Sequential mutation of a nanobody against an ArsR-family transcriptional regulator from Caenispirillum bisanense

The target is a transcriptional regulator of the ArsR family from Caenispirillum bisanense; the sequence shown may be one domain of it.

Target sequence: MSMTGDPQTQVMADRLAALGHPTRITIVEHLAHCPEGLAVTALQEALGIPLSTLSHHLVKLVHCGIVSQHRNGRTLLCRVEAGVLADVSSRLSPAARPPDGEA

Starting nanobody, with residues numbered sequentially along the chain: QVQLQESGGGLVQAGGSLRLSCAASRSISSMLYMNWYRQPPGMQRELVATITKKDTPYYADSVKGRFTISRDRARNTVYLQMNSLKPEDTGVYYCNALLRRRGSGTLVSYWGQGTQVTVSS

This is the structural model for those sequences.
């Protein structure tokens, strides 16, 4: 018997599991600050890790929908999907609800 | 706190050249990335070029071969040399810098105010 039954909860769980690694948190942090994307090789240079290691982590982030990749000529750009980080925050934080007194 | 100021925009005829400058109020040697973005009229902002901490450049396909990003560490300035300009290059150009805060290790990004580039046919 499925306890969840909610596909959106499973998606959130997969995203949180993907973020449960120091390297993947760092990747997402860099990409969040460059919202129109970064070249994979620029990201690799900044992180100082082998390209194969970065690719391994990016595959996990792409699979769960946190990151997307777009080819621009010979350049592969990575970016965080719009709204994904806000969705994670709002699902888990009461402060993400519209505040009654903030207006 | 880092302040970024763009300059060098203006009106230029197609085929012409402009050099944009992004001057930083503090040293840019430790910045992880410095980016140029542009926002064409009525369109979304797009990445134009990136220069890394090691001075490695990356370019959007639409500007590759025509634009050159470079850095002058002594002047704390990043440049975008724009050659063979086309009307499609018209837009507001923004510089952006990403650095890691000393101590905490938290990433912080800073944006300039933008400079208008208009390329007439």
């Amino acid at each position: 018997m499925s306890m969840t039954g909610d596909p959106q909860t499973q998606v959130m769980a997969d995203r949180l599991a993907a973020l449960g690694h120091p390297t993947r948190i760092t990747i997402v942090e860099h990409l969040a600050h460059c919202p129109e994307g970064l070249a994979v090789t620029a990201l690799q240079e900044a992180l100082g890790i082998p390209l194969s290691t970065l690719s391994h982590h990016l595959v996990k982030l792409v699979h769960c929908g946190i990151v997307s990749q777009h080819r621009n000529g010979r350049t592969l750009l990575c970016r965080v999907e719009a709204g994904v980080l806000a969705d994670v925050s709002s699902r888990l934080s009461p402060a993400a609800r519209p505040p009654d007194g903030e207006a | 706190q880092v302040q970024l100021q763009e300059s060098g925009g203006g009106l230029v005829q197609a085929g012409g050249s402009l050099r944009l400058s992004c001057a930083a109020s503090r040293s840019i040697s430790s910045m992880l990335y410095m980016n140029w973005y542009r926002q064409p009229p009525g369109m979304q902002r797009e990445l134009v070029a990136t220069i890394t901490k090691k001075d490695t450049p990356y370019y959007a396909d639409s500007v590759k071969g025509r634009f050159t990003i470079s850095r002058d560490r002594a002047r704390n300035t990043v440049y975008l040399q724009m050659n063979s300009l086309k009307p499609e290059d018209t837009g507001v150009y923004y510089c952006n810098a990403l650095l890691r805060r000393r101590g905490s290790g938290t990433l912080v990004s800073y944006w300039g105010q933008g400079t208008q580039v208009t390329v007439s046919s």

Every effect reported here rests on how a structure prediction model rates the modelled interface; structures and outcomes alike are computed, not measured.

The first mutant carries T52→K + K54→R, both in CDR2 of the binder. In the starting design, T52 packs against A42 and E45 on a target helix and hydrogen-bonds to E45, while K54 lies against E45 and bonds to it through its backbone. The pair is predicted to be strongly deleterious, and the starting design remains the best so far. The model no longer places either new side chain reliably. Added positive charge beside the acidic E45 might have been expected to help, so the old contacts do not readily explain the loss.

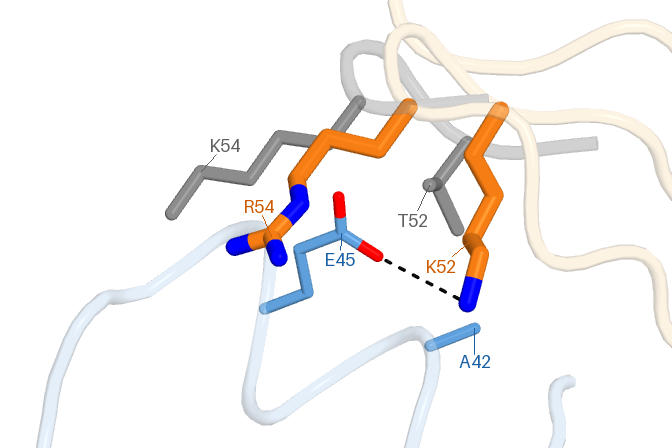
Close-up of T52→K + K54→R, with the old side chains in gray, the new ones in orange and target residues A42 and E45 in blue. Dashes in these pictures mark polar contacts in a single prediction; only those that persist from model to model count as bonds in the text.

The next mutant, again built on the starting design, combines Y33→F in CDR1 with S109→L in CDR3. Y33 hydrogen-bonds to the target's H30 and packs on H30, L38, A42 and A46; S109 both touches and hydrogen-bonds to the target's H33. This mutant ranks far worse and is not carried forward. No dependable binding pose is predicted, so there are no new contacts to compare. Both mutations remove a hydroxyl group that takes part in a hydrogen bond to a target histidine, which probably contributes to the loss.

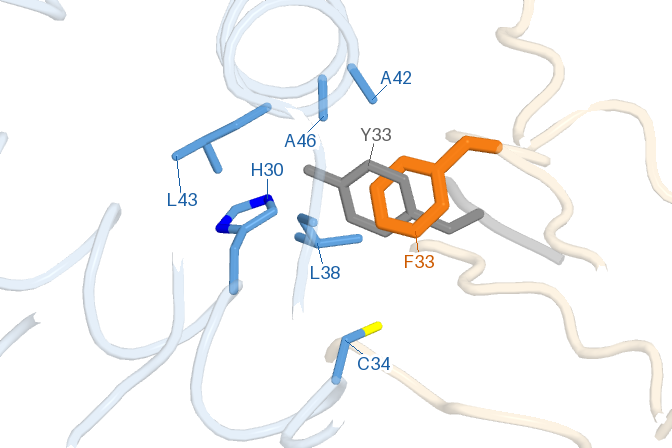
Close-up of Y33→F, with target residues H30, L38, A42 and A46 among those drawn.

Y33→W + L98→P alters CDR1 and CDR3 of the same starting design. Y33 makes the contacts just described, and L98 packs on the target's H33. Against the best design so far, the mutant ranks far worse, and the starting design is kept. The predicted placement of both residues is unreliable. Tryptophan keeps an aromatic ring but is larger than tyrosine, and proline is more rigid than leucine; either change could disturb the fit, and the pair does not show which matters more.

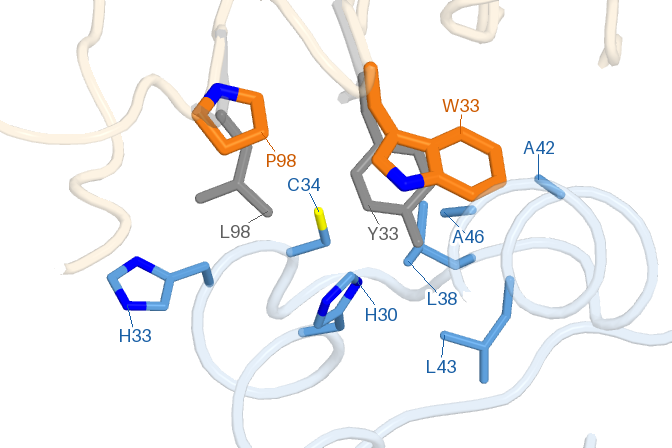
Close-up of Y33→W + L98→P laid onto the earlier design's pose, with target residues H30, H33, L38 and A42 among those drawn.

L98→Y + S109→R places two larger side chains in CDR3. In the starting design, both original residues meet the target's H33: L98 by packing, S109 by packing and a hydrogen bond. The mutant is predicted to be strongly deleterious, leaving the best design so far unchanged. The model has no trustworthy arrangement for Y98 or R109. A likely reason is size, since both replacements are bulkier than the residues that share this one histidine.

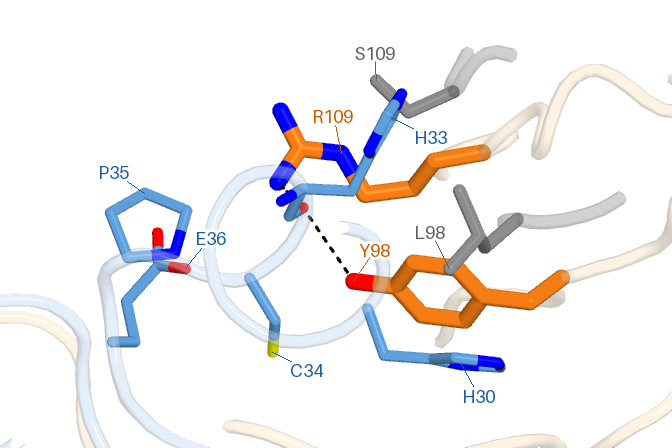
Close-up of L98→Y + S109→R, with target residues H30, H33, C34, P35 and E36 drawn.

In G105→D + S109→Y, also in CDR3, the first position has no steady contact with the target, whereas S109 keeps its hydrogen bond and packing with H33. The result ranks far worse than the starting design, which stays in place. Neither new residue is positioned with confidence. The bulk of tyrosine in place of the small serine is a plausible cause, but the new negative charge at position 105 cannot be excluded.

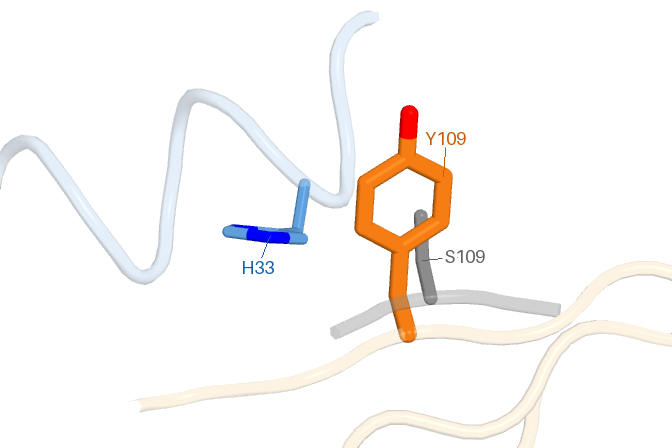
Close-up of S109→Y, with target residue H33 drawn.

Y59→F + L98→F pairs a CDR2 mutation with one in CDR3. Y59 only grazes T75 on a target strand, while L98 packs on the target's H33. This mutant, too, is predicted to be strongly deleterious, and the starting design is retained. The predicted interface is too uncertain to yield new contacts. Phenylalanine is hydrophobic like leucine but larger, so crowding near H33 is a possible explanation; the faint contact at position 59 offers little further guidance.

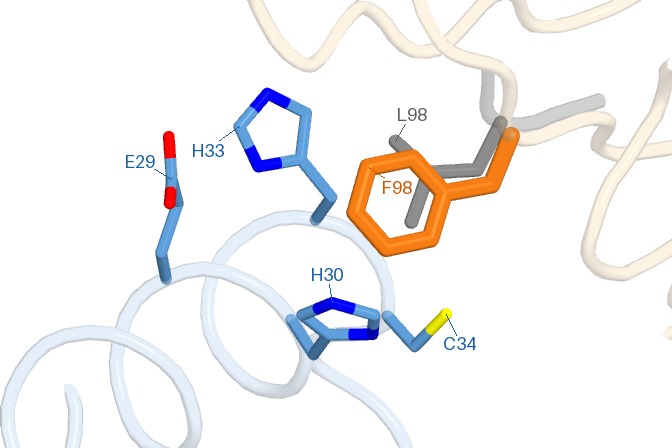
Close-up of L98→F, with target residues E29, H30, H33 and C34 drawn.

L107→Y + S109→L changes two nearby CDR3 residues. L107 packs on E29, H30 and H33 along a target helix, and S109 packs on and hydrogen-bonds to H33. Ranked against the best design so far, the mutant is far worse and is set aside. Its pose is not predicted with any assurance. Tyrosine is bulkier than leucine, and leucine at 109 cannot replace the hydrogen bond of serine, so both mutations may contribute.

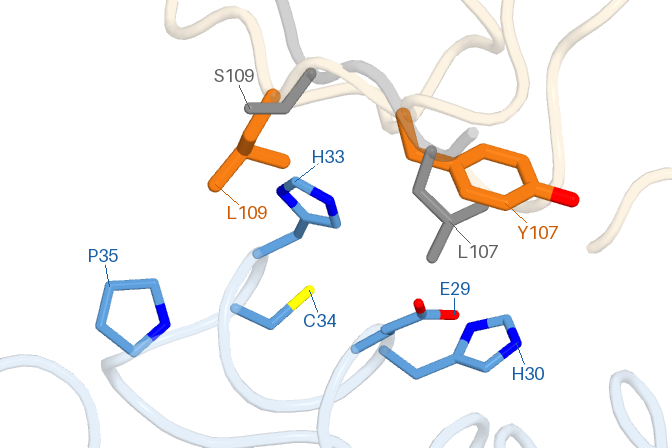
Close-up of L107→Y + S109→L, with target residues E29, H30, H33, C34 and P35 drawn.

Y33→H + T56→S returns to CDR1 and CDR2. Y33 bonds to the target's H30 and packs on H30, L38, A42 and A46; T56 hydrogen-bonds to the target's E45. The mutations are together predicted to be strongly deleterious, so the starting design is still the one to beat. Neither replacement settles into a credible position. Histidine is smaller and more polar than tyrosine and may fill the space beside L38, A42 and A46 less well, while serine retains the hydroxyl of threonine and is the milder change.

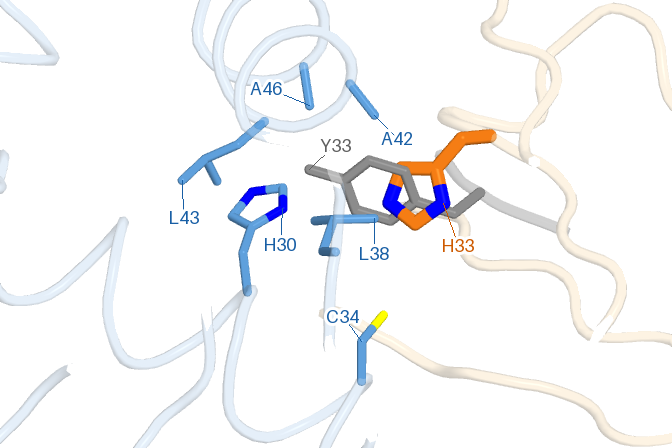
Close-up of Y33→H, with target residues H30, L38, A42 and A46 among those drawn.

T52→L + V108→I joins CDR2 to CDR3. T52 packs on the target's A42 and E45 and hydrogen-bonds to E45; V108 makes only slight contact with H33. The mutant ranks far worse, and nothing is carried forward. The model gives no firm pose for it. Leucine lacks the hydroxyl that lets threonine bond to E45, which may account for part of the loss, whereas valine to isoleucine is a small change at a peripheral contact.

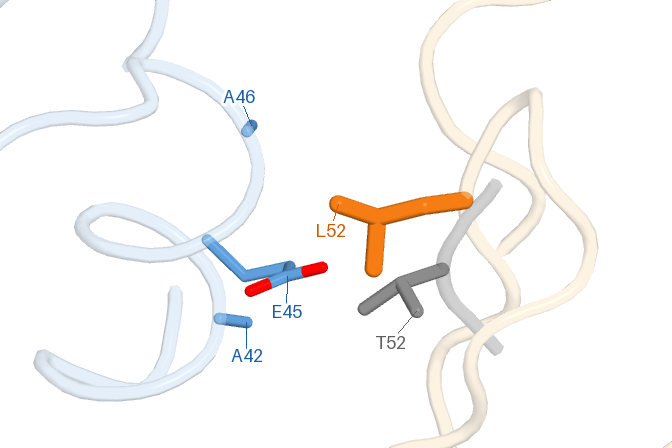
Close-up of T52→L, with target residues A42, E45 and A46 drawn.

T52→I + L107→F tests another hydrophobic residue in CDR2 alongside an aromatic one in CDR3. The original T52 contacts A42 and E45, with a hydrogen bond to the latter, and L107 packs on E29, H30 and H33. Again the prediction is strongly deleterious, and the starting design holds its place. New contacts cannot be read from so uncertain a model. Isoleucine resembles threonine in shape but cannot make its hydrogen bond, and phenylalanine is larger than leucine; the two effects are not separated.

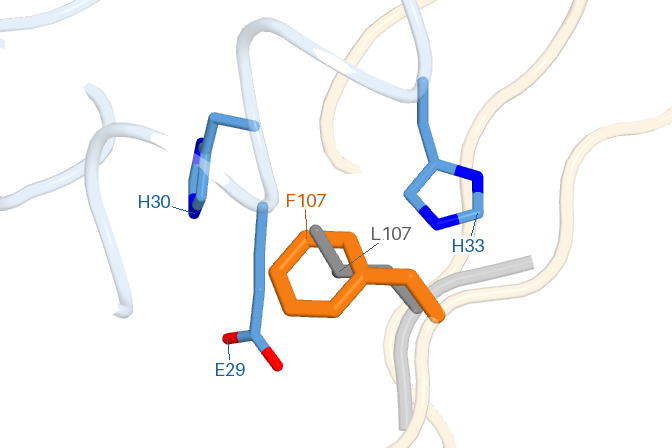
Close-up of L107→F, with target residues E29, H30 and H33 drawn.

Y58→R + Y59→S replaces two neighbouring tyrosines in CDR2. Y58 packs on A39, T41 and A42 of the target and hydrogen-bonds to both the backbone and the side chain of T41; Y59 scarcely meets T75. The double mutant ranks far worse than the best design so far and is dropped. Neither R58 nor S59 is placed with confidence. The likeliest reason is that arginine gives up an aromatic ring for a charged chain beside the small, nonpolar A39 and A42.

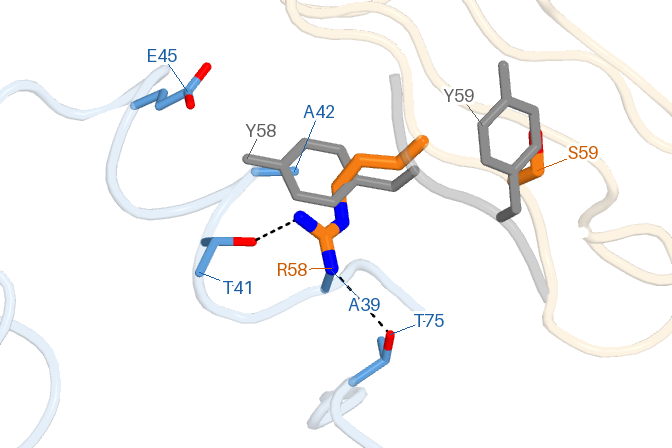
Close-up of Y58→R + Y59→S, with target residues A39, T41, A42, E45 and T75 drawn.

Y33→K + N96→Y combines CDR1 and CDR3. Y33 has the hydrogen bond to H30 and the packing on H30, L38, A42 and A46, while N96 lightly touches H33 of the target. The mutant is predicted to be strongly deleterious, and the starting design survives unchanged. No reliable interface emerges. Lysine brings charge and no ring to a position surrounded largely by nonpolar residues, a probable disadvantage, though the larger residue at 96 may also matter.

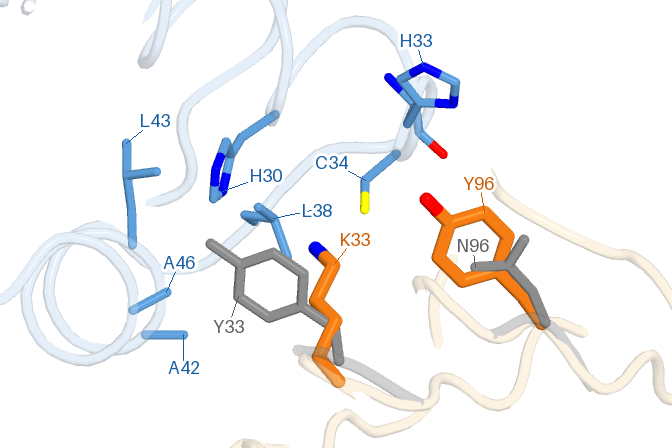
Close-up of Y33→K + N96→Y laid onto the earlier design's pose, with target residues H30, H33, L38 and A42 among those drawn.

In N35→Y + L98→R, the CDR1 residue N35 brushes C34 and L38 of the target, and the CDR3 residue L98 packs on H33. Compared with the starting design, this mutant ranks far worse and is not retained. The predicted pose is again unreliable. Both mutations add bulk, and arginine also puts a charge where leucine made a nonpolar contact; either could upset the fit.

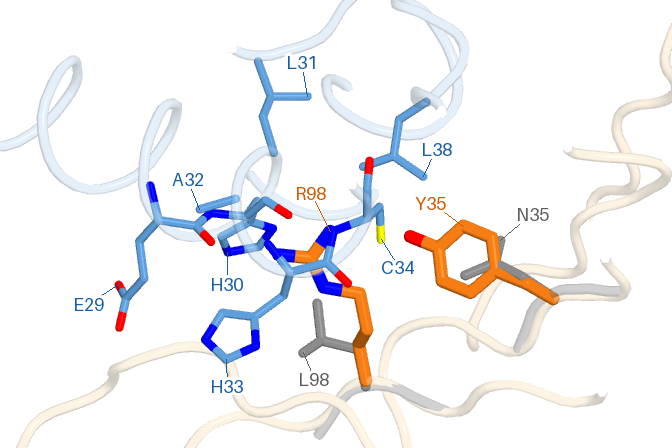
Close-up of N35→Y + L98→R laid onto the earlier design's pose, with target residues H30, H33, C34 and L38 among those drawn.

Y33→H + T50→G places histidine at position 33 of CDR1 and removes the side chain at position 50 of CDR2. Y33 contacts H30, L38, A42 and A46, with a hydrogen bond to H30, while T50 just reaches the target's L38. The outcome is strongly deleterious by prediction, and the best design so far is still the starting one. The model cannot settle on a pose. Loss of the large tyrosine ring is a reasonable explanation, with the added flexibility of glycine as another possibility.

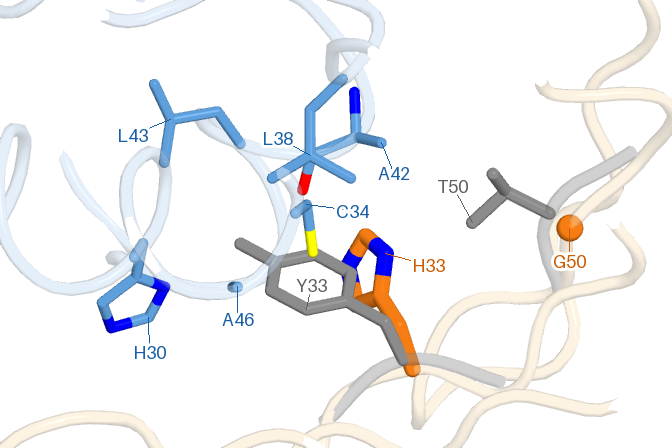
Close-up of Y33→H + T50→G laid onto the earlier design's pose, with target residues H30, L38, A42 and A46 among those drawn.

Y59→H + L107→N touches CDR2 and CDR3. Y59 has only a marginal contact with T75, and L107 packs on E29, H30 and H33 of the target. This mutant ranks better than the starting design and becomes the best design so far, so both mutations are carried forward. N107 now packs on E29 and hydrogen-bonds to it, giving up its packing on the two histidines, while H59 makes no steady contact. Elsewhere, the framework residue W111 gains packing on P35. A polar side chain beside the acidic E29 is a plausible source of the gain, although the mutations are not tested apart.

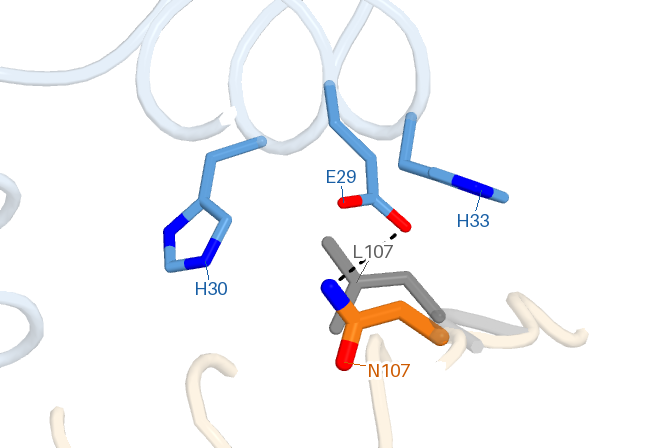
Close-up of L107→N, with target residues E29, H30 and H33 drawn.

Built on that design, T56→N + Y58→F changes two more CDR2 residues. T56 hydrogen-bonds to the target's E45, and Y58 in this design packs on A39 alone. The pair is predicted to be beneficial, and the mutant takes over as the best design so far. N56 keeps the hydrogen bond to E45, while F58 packs on A39 and also on N72 and L77 of the target's strands. Phenylalanine keeps the ring without the polar hydroxyl, which probably suits the nonpolar A39 and L77, but the share due to each mutation is unknown.

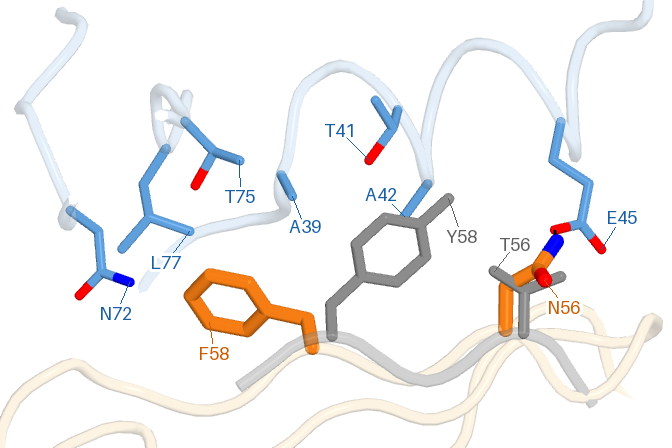
Close-up of T56→N + Y58→F, with target residues A39, E45, N72 and L77 among those drawn.

K53→E + L98→V is made on this updated design. K53, in CDR2, barely meets the target's E45; L98, in CDR3, now packs on both H30 and H33. The mutant ranks better, and both mutations are kept. V98 still packs on H33 but no longer on H30, and E53 remains at the edge of E45. At the same time, Y33 exchanges its packing on H30 for packing on C34, and the framework residue R45 packs on E36 and forms a salt bridge with it. The smaller valine may allow a better fit, but an acidic residue near E45 offers no obvious advantage, and the contacts do not settle which mutation matters.

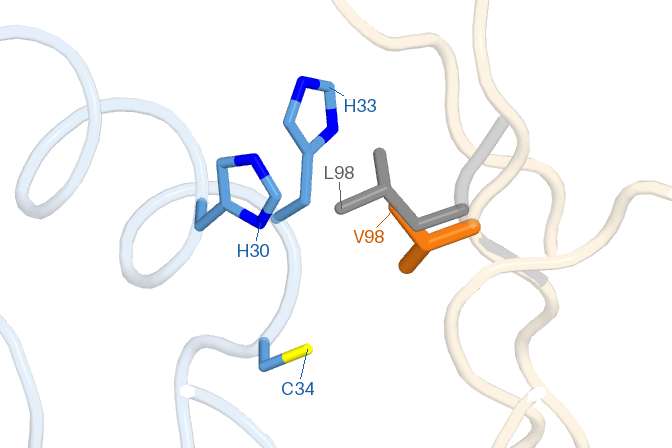
Close-up of L98→V, with target residues H30, H33 and C34 drawn.

This last mutant is the best design overall. It carries K53→E, T56→N, Y58→F, Y59→H, L98→V and L107→N, is predicted with a confident interface, and ranks far better than the starting design.

Final nanobody: QVQLQESGGGLVQAGGSLRLSCAASRSISSMLYMNWYRQPPGMQRELVATITEKDNPFHADSVKGRFTISRDRARNTVYLQMNSLKPEDTGVYYCNAVLRRRGSGTNVSYWGQGTQVTVSS

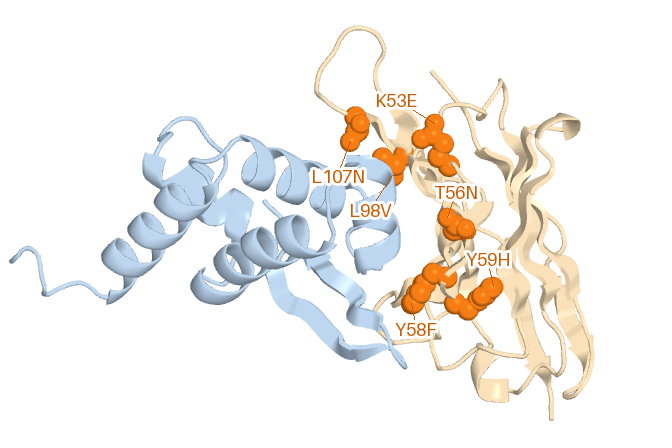
The whole final complex, with the target in pale blue, the binder in pale orange and the side chains that differ from the start as orange spheres.

For this target, the predictions favor a binder that keeps tyrosine at position 33. In the final model, Y33 hydrogen-bonds to H30 and packs on C34, L38, A42 and A46; phenylalanine, tryptophan, histidine and lysine all appear only in mutants that rank far worse. Each came with a second mutation, so the evidence for tyrosine is consistent but not isolated. The same caution applies to S109, whose small hydroxyl-bearing side chain serves H33 and whose replacement by leucine, arginine or tyrosine always accompanies a large loss.

Around E45, the predictions favor small or medium polar side chains able to hydrogen-bond. T52 does this throughout, and mutants with lysine, leucine or isoleucine there fare far worse. At position 56, asparagine keeps the bond and belongs to a better-ranked pair, while serine belongs to a far worse one. Position 58 appears to want an aromatic, largely nonpolar side chain against A39 and L77: phenylalanine is in a favorable pair, arginine in an unfavorable one.

In CDR3, position 98 favors a compact nonpolar residue against H33. Valine is in a better-ranked mutant, whereas proline, tyrosine, phenylalanine and arginine are all in far worse ones. At position 107, asparagine, with its hydrogen bonds to E29 and H30 in the final model, is favored over the bulkier tyrosine and phenylalanine. R45 should probably be kept for its salt bridge with E36. What to avoid, on these predictions, is extra bulk or charge near H33, and loss of hydrogen-bonding groups facing H30, H33 and E45. Position 59 gives no clear rule, since histidine is in a better pair but phenylalanine and serine are not, and the effect of glutamate at 53 remains unresolved.